User: A helical glutamate sits beside a patch of leucines on my target, the acyl carrier protein of Streptomyces acidiscabies. How does this nanobody meet it?

Target: GPLPGGGRRTGLLRDLAKEAPAREAAVGALPSEELSEEELRALLHEQTVSVIVSEMKLERAQLDPDRSLLKSGLDSVMAIVIRRRLERLLERKLPANLVWHQQTVTAIVNYLVTSARS

Starting nanobody: QVQLQESGGGLEQAGDSLRLSCAASGLTFDDYLMGWFRQAPGKEREFVAYISWSGDITYYTNSVKGRFTISRDNAKNTVYLQMNSLKPEDTAVYYCARLTNILRRGRAEAYDYWGQGTQVTVSS

Computed backbone of the complex, before any changes:
Amino acid sequence: GPLPGGGRRTGLLRDLAKEAPAREAAVGALPSEELSEEELRALLHEQTVSVIVSEMKLERAQLDPDRSLLKSGLDSVMAIVIRRRLERLLERKLPANLVWHQQTVTAIVNYLVTSARS
Amino acid sequence: QVQLQESGGGLEQAGDSLRLSCAASGLTFDDYLMGWFRQAPGKEREFVAYISWSGDITYYTNSVKGRFTISRDNAKNTVYLQMNSLKPEDTAVYYCARLTNILRRGRAEAYDYWGQGTQVTVSS
Repeated sequence: GPLPGGGRRTGLLRDLAKEAPAREAAVGALPSEELSEEELRALLHEQTVSVIVSEMKLERAQLDPDRSLLKSGLDSVMAIVIRRRLERLLERKLPANLVWHQQTVTAIVNYLVTSARS
Repeated sequence: QVQLQESGGGLEQAGDSLRLSCAASGLTFDDYLMGWFRQAPGKEREFVAYISWSGDITYYTNSVKGRFTISRDNAKNTVYLQMNSLKPEDTAVYYCARLTNILRRGRAEAYDYWGQGTQVTVSS
């Protein structure tokens, strides 16, 4: 059935998803094409940048994807929130120290692409 | 709180064109990917198209490829769906939505905020 319009991530959408997804997800997945690695990388890059600039309160132009996020003011709370948002993006668990270990947008995206394809 | 509002639906003849709009408020629109879905009477909601934050990466379901174009204007927090060469099977309520799960982007469960929908009706 149709999803209710208007608004929030609320229990209503959660309830519909829980009852529909096993069967409708299989049917709903039929129109999707598998992304090439390049397309997936581009999408993950854009989304990772969006999450990072939002959480670190940076402007997109200020973010160099090859520069360490520590130099842009990353702290431990930001790193945890960024990781959790990325986990939701992939519906996969990620290492607790992902952001600290990888340190750059480019390295994080490389990790995510590998994780999503394995 | 994100709110999405579709507009631009209406009654058209086969072969006509129509442009839908989706205005977002309550969140920085340019942080997220956006998609369009549609639901015909008696059918399940189906994916139509999505667009990346930059606008450079788009995907379309096969039945609309070449006829529909998704675009966005981040300064206006608005996503558009240009529908050309309309067919009776395009008749549906069209919904815009915000994508949260890239791997399942063709599935409604990958989207966390939905508009209320706009009706498009295409007669023969």

Reply: Every structure and binding outcome here comes from computation, not measurement. With each chain numbered sequentially, that glutamate is Glu46, hydrogen-bonded to the binder's CDR2 loop. CDR3 covers the leucines, and CDR1 lies by target Gln47. Each mutant is made from, and compared with, the template, meaning the best design so far.

User: What do D31E, S54R and R107D do together?

Reply: Binder Asp31 grazes target Gln47, Ser50, Ser54 and Arg60, binder Ser54 hydrogen-bonds to target Glu46, and binder Arg107 has no steady partner. The mutant comes out behind in the prediction, with no reliable placement. Losing the serine's hydrogen bond may contribute.

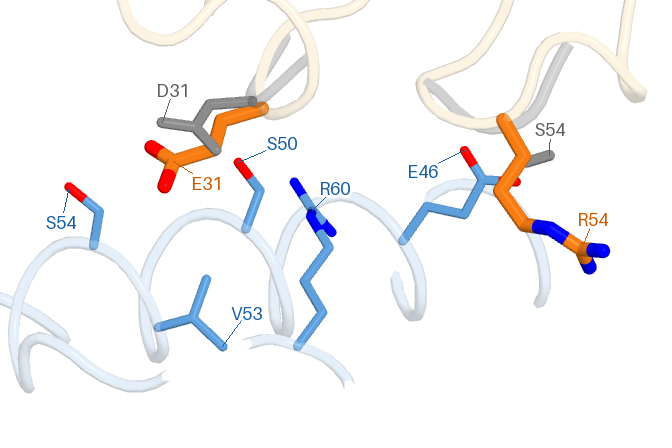
D31E and S54R, with old side chains gray, new ones orange, and target residues including Glu46 and Arg60 blue. Only one of the repeated predictions is pictured each time, with dashes for its possible hydrogen bonds; some don't hold up in repeat predictions, and the text doesn't count them.

User: And G106A, R107L and D112G?

Reply: Of these CDR3 residues, only Asp112 reaches the target, brushing Arg88. The set is predicted to be harmless. The binder shifts, its Leu107 meeting target Leu3 as its Leu33 leaves target Gln47, perhaps an even trade.

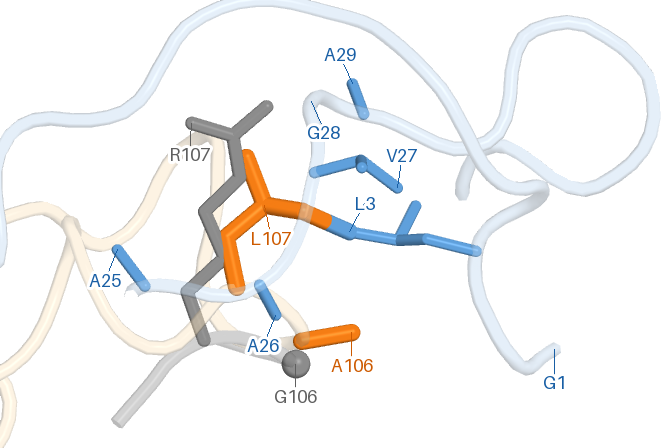
R107L and G106A, with target residues including Leu3 and Val27.

User: What about L33E, Y59S and L103I?

Reply: Binder Leu33 rests against target Gln47, binder Tyr59 skims target Glu33 and Glu34, and binder Leu103 lies against target Leu90 and Ala116. The combination is predicted to be harmful. No dependable pose emerges; either leucine's replacement could spoil a close fit.

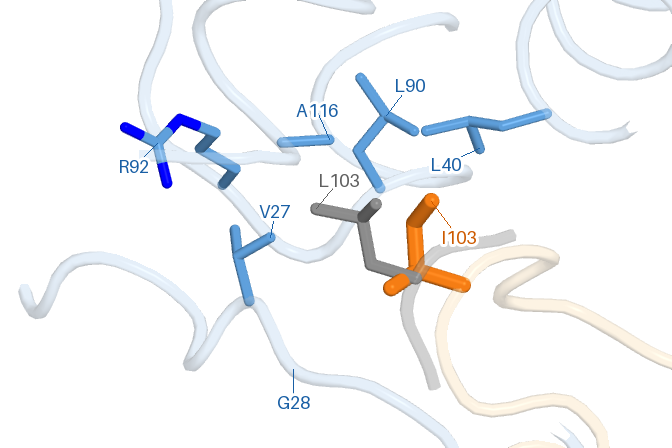
L103I, with target residues including Leu90 and Ala116.

User: How does T100R fare?

Reply: Thr100 in CDR3 lightly contacts target Arg88 and Leu89. The mutant comes out level in the prediction. The arginine forms a salt bridge with target Glu91 in a shifted pose, so a new charge pair need not bring a net gain.

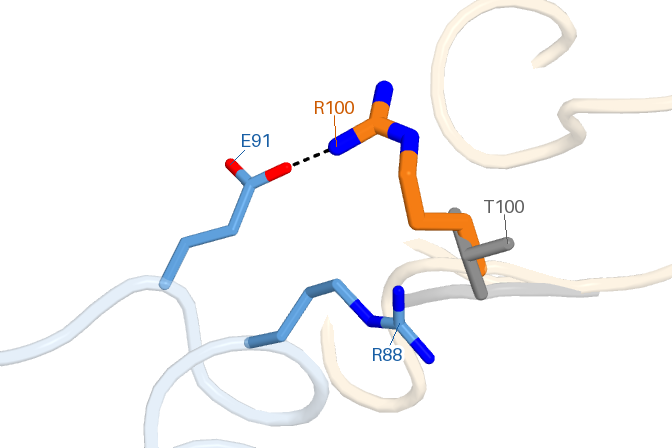
T100R, with target Arg88 and Glu91.

User: What happens with Y32D, L103Y and Y113L?

Reply: Binder Tyr32 grazes target Gln47, binder Leu103 sits against target Leu90 and Ala116, and binder Tyr113 has no lasting contact. This mutant falls behind in the prediction and cannot be placed with confidence. Tyrosine may be too bulky for the leucine's niche, though its effect is not isolated.

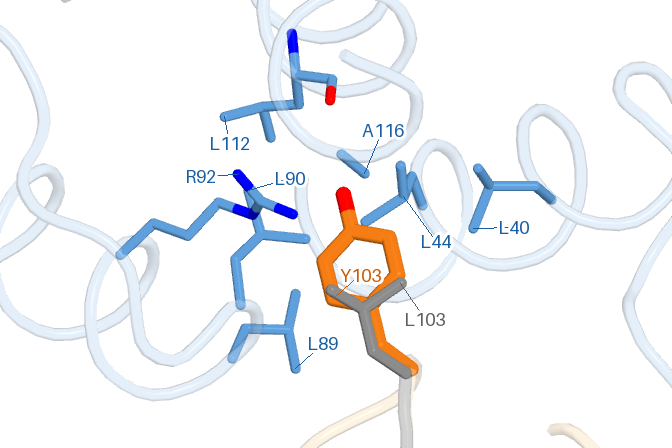
L103Y, with target residues including Leu89, Leu90 and Ala116.

User: And D31E alone?

Reply: Asp31 in CDR1 lies loosely by target Ser50 and its neighbours. Lengthening it is predicted to be harmless. The pose shifts and the glutamate pairs with target Arg85. This suggests that the earlier setback involves S54R or R107D.

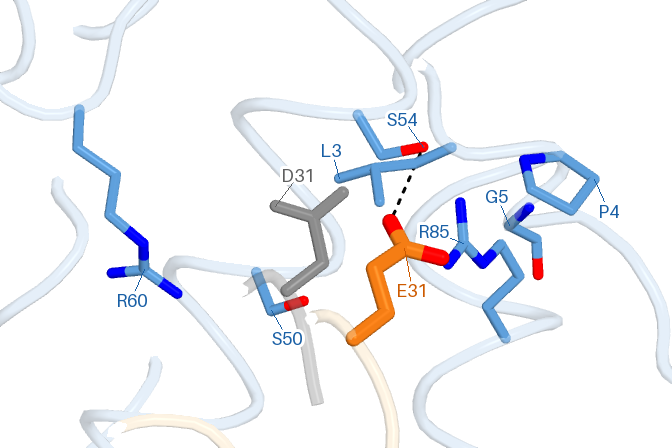
D31E, with target residues including Ser50, Arg60 and Arg85.

User: What does Y32H do?

Reply: Tyr32 in CDR1 only brushes target Gln47. The prediction is about unchanged. The binder shifts and histidine finds no steady partner, so that light contact seems dispensable.

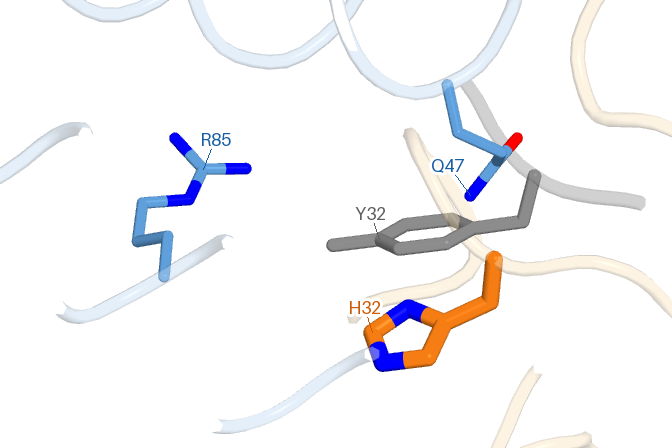
Y32H, with target Gln47 and Arg85.

User: How about D112L?

Reply: Binder Asp112 just reaches target Arg88. The mutant draws level in the prediction. Leucine grazes target Arg9, and the pose moves: binder Leu33 trades target Gln47 for Leu43, while binder Phe47 and Tyr59 meet target Leu30. These extra contacts apparently add little.

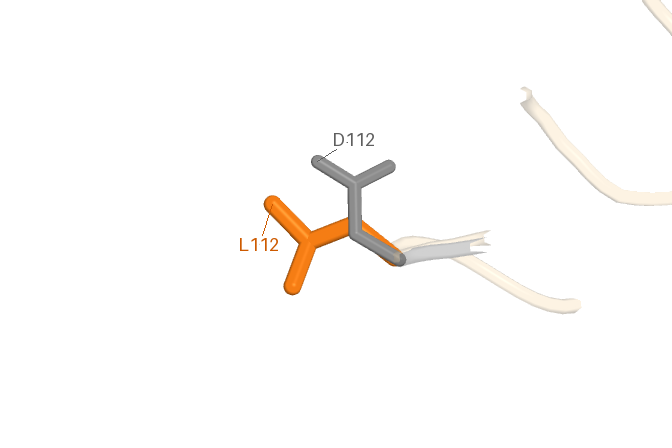
D112L, with no target residue near enough to draw.

User: And R105N?

Reply: Arg105 in CDR3 hydrogen-bonds to the backbone of target Glu33 and leans on target Leu35. The substitution is predicted to be harmless. After a shift, asparagine bonds to the backbone of target Ser32 and binder Arg107 meets target Leu30, plausibly compensating.

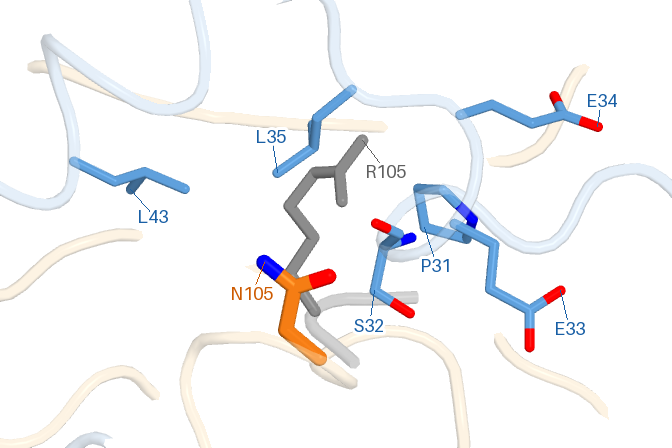
R105N, with target residues including Ser32, Glu33 and Leu35.

User: What about I57N, Y59I and I102L?

Reply: Binder Ile57 covers target Ala42 and Leu43, and binder Tyr59 skims target Glu33 and Glu34. Binder Ile102 nestles among target Leu43, Leu44 and Leu89, bonding backbone to backbone with the last. The mutant comes out behind in the prediction, its pose uncertain. Added polarity at 57 or altered branching at 102 could disturb these hydrophobic contacts.

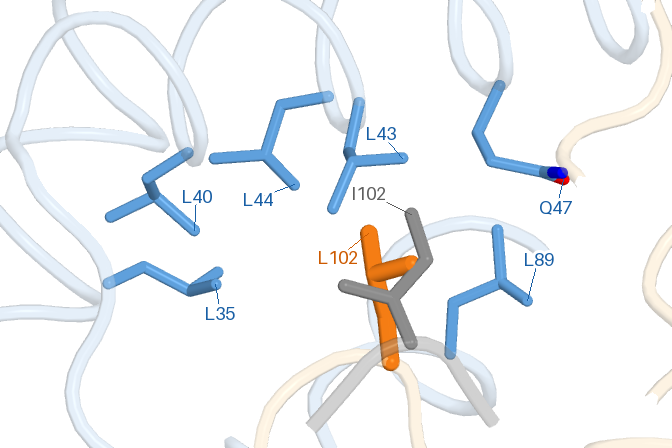
I102L, with target residues including Leu43, Leu44 and Leu89.

User: How does Y32L fare?

Reply: This replaces the binder tyrosine that grazes target Gln47, and is predicted to be harmless. Leucine makes no stable contact, while binder Arg107 reaches target Leu30 in a shifted pose. As with histidine, the tyrosine seems little missed.

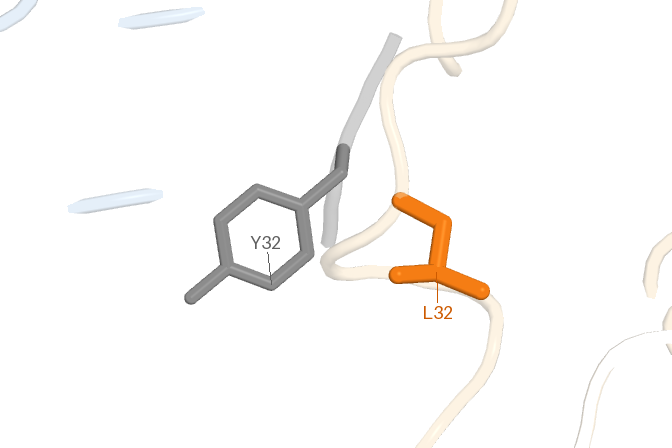
Y32L, with no target residue near enough to draw.

User: And S52Y?

Reply: Ser52 in CDR2 hydrogen-bonds to target Glu46. The substitution is predicted to be harmful, leaving no trustworthy pose. Tyrosine keeps a hydroxyl, but its large ring probably cannot fit so close to the helix.

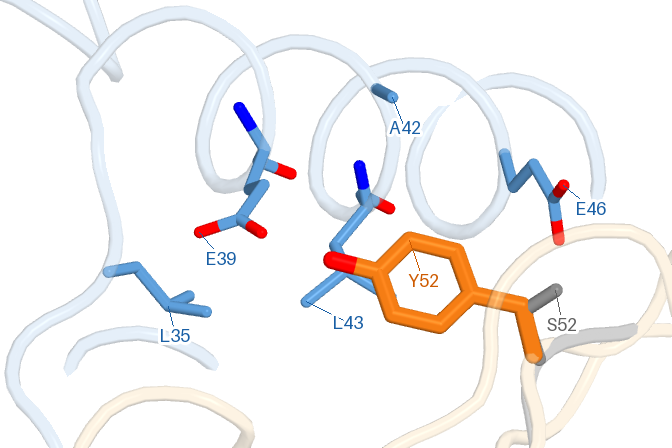
S52Y, with target residues including Ala42, Leu43 and Glu46.

User: What does G106L do?

Reply: Gly106 in CDR3 has no steady target contact. The mutant comes out ahead in the prediction and becomes the template. Leucine lies against target Glu33. As the pose shifts, binder Asp31 gains a backbone hydrogen bond to target Gln47, and binder Asn101 loses its packing against target Glu91. Leucine may supply reach that the earlier alanine lacks.

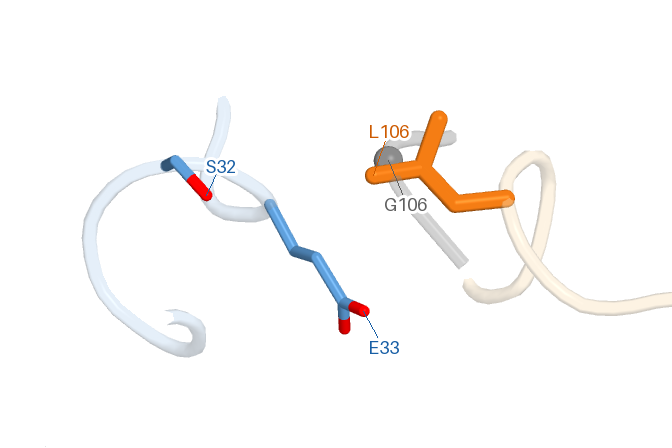
G106L, with target Ser32 and Glu33.

User: How about L33N?

Reply: Leu33 in CDR1 rests against target Gln47. The mutant falls behind in the prediction, without a convincing placement. Together with the mutant containing L33E, this suggests that polar side chains suit the position poorly.

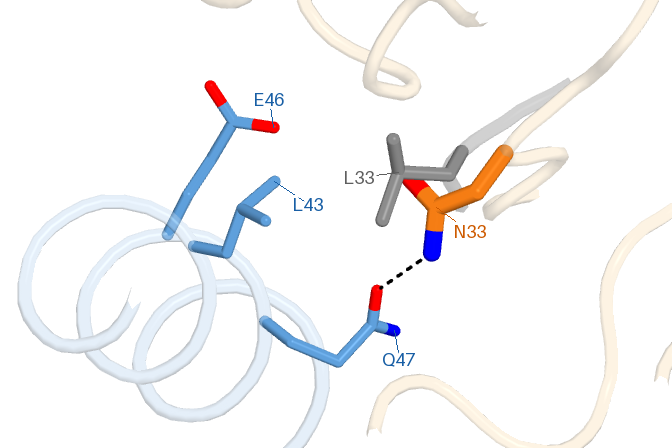
L33N, with target Leu43, Glu46 and Gln47.

User: And W53A?

Reply: Trp53 in CDR2 lies against target Glu46 and Arg60, its backbone bonding to that glutamate. The mutant comes out far ahead in the prediction and becomes the template. The alanine's backbone bonds to target Gln47, and binder Asp31 settles against target Ser54. Binder Asp31 loses its bond to target Gln47, binder Leu33 its packing there, and binder Ser52 its bond to target Glu46. Removing the bulky ring may let the loops reseat, though the contacts alone do not explain so large a gain.

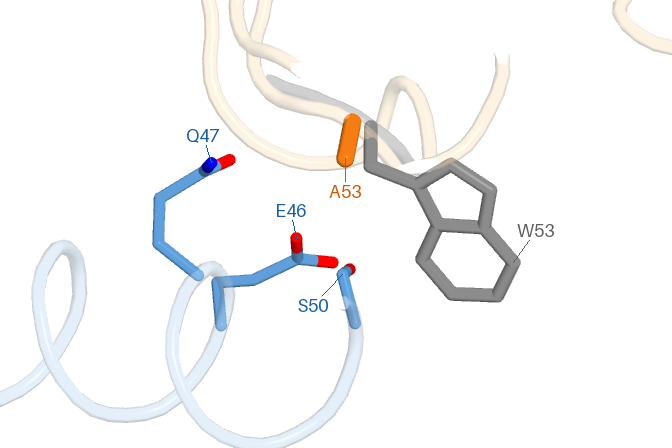
W53A, with target Glu46, Gln47 and Ser50.

User: What happens with I57G?

Reply: Ile57 in CDR2 now covers target Ala42, Leu43 and Glu46. The mutant comes out far behind in the prediction. Glycine hardly reaches target Glu46, although binder Ser52 regains its bond there, and binder Asp31 slides from target Ser50 and Ser54 to Arg85. Lost hydrophobic cover is the likely cost.

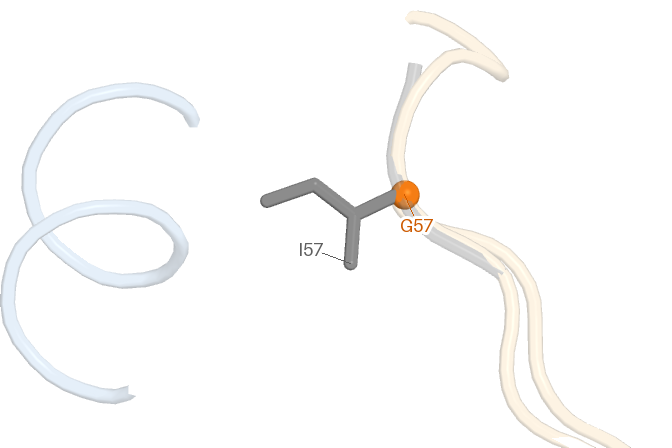
I57G, with no target residue near enough to draw.

User: What about D30S, D56S and T100R?

Reply: Binder Asp30 has no steady partner, binder Asp56 sits near the like-charged target Glu46, and binder Thr100 brushes target Arg88 and Leu89. The set is predicted to be helpful and joins the template. Binder Ser30 stays free, binder Ser56 grazes target Glu46, and binder Arg100 pairs with target Glu91. With the shift, binder Ser52 bonds to target Glu46 again, while binder Ser54 and Arg105 meet target Arg60 and Leu43, respectively. Since T100R alone is neutral on the starting design, relief of charge repulsion is a plausible, unproven cause.

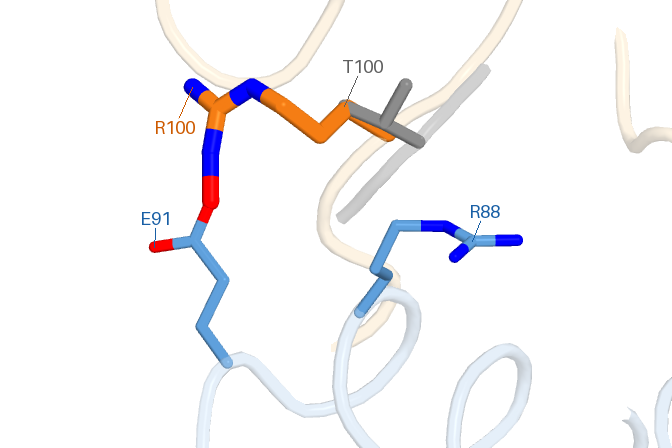
T100R, with target Arg88 and Glu91.

User: And F29I, L33I and A110G?

Reply: Binder Leu33 now only skims target Leu43 and Gln47, while binder Phe29 and Ala110 have no lasting contacts. The mutant comes out level in the prediction, so the template stays. Binder Ile33 sits more snugly against both target residues, but the shifted pose gains and loses contacts elsewhere, perhaps cancelling out.

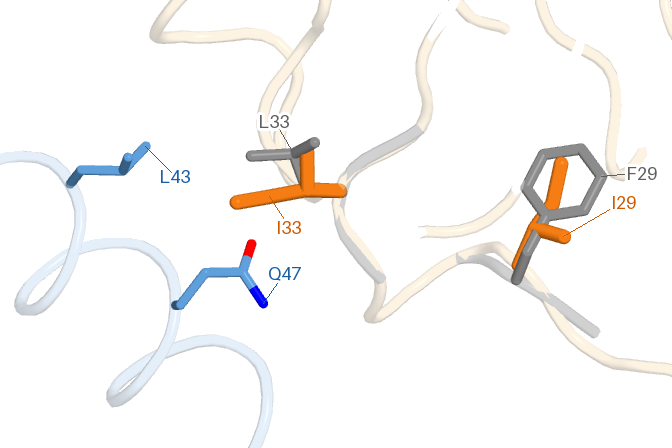
L33I and F29I, with target Leu43 and Gln47.

User: Which design is best overall?

Reply: The one carrying D30S, W53A, D56S, T100R and G106L, which comes out far ahead of the start in the prediction, with a confidently modelled interface.

Its sequence: QVQLQESGGGLEQAGDSLRLSCAASGLTFSDYLMGWFRQAPGKEREFVAYISASGSITYYTNSVKGRFTISRDNAKNTVYLQMNSLKPEDTAVYYCARLRNILRRLRAEAYDYWGQGTQVTVSS

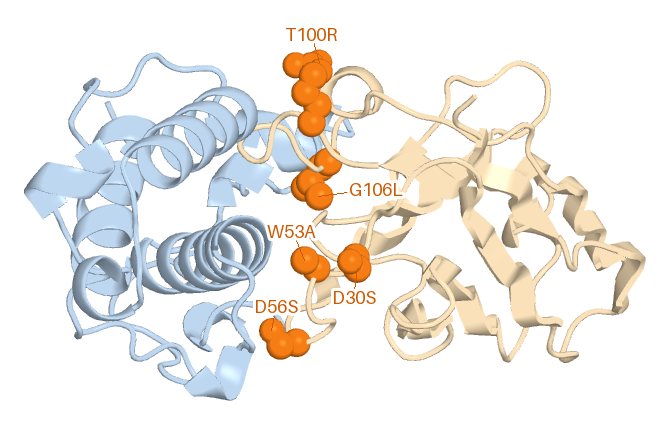
The final complex, with the target pale blue, the binder pale orange and the substituted side chains as orange spheres.

User: What does this target want from a binder?

Reply: The predictions favor small, uncharged CDR2 residues around target Glu46 and Gln47: hydrogen-bonding serines at binder positions 52 and 54, alanine at 53, and probably no acid at 56. They also favor aliphatic side chains on the hydrophobic patch, with binder Ile57 over target Ala42 and Leu43, binder Ile102 among target Leu43, Leu44 and Leu89, and binder Leu103 against target Leu90 and Ala116.

Around these, binder Asp31 pairs with target Arg85, and binder Arg100 and Asn101 engage target Glu91. Leucine is favored at binder position 106, although its contact does not persist in the final model. In the binder, the predictions argue against bulky rings at 52 and 53, polar residues at 33, and stripping the side chain from 57.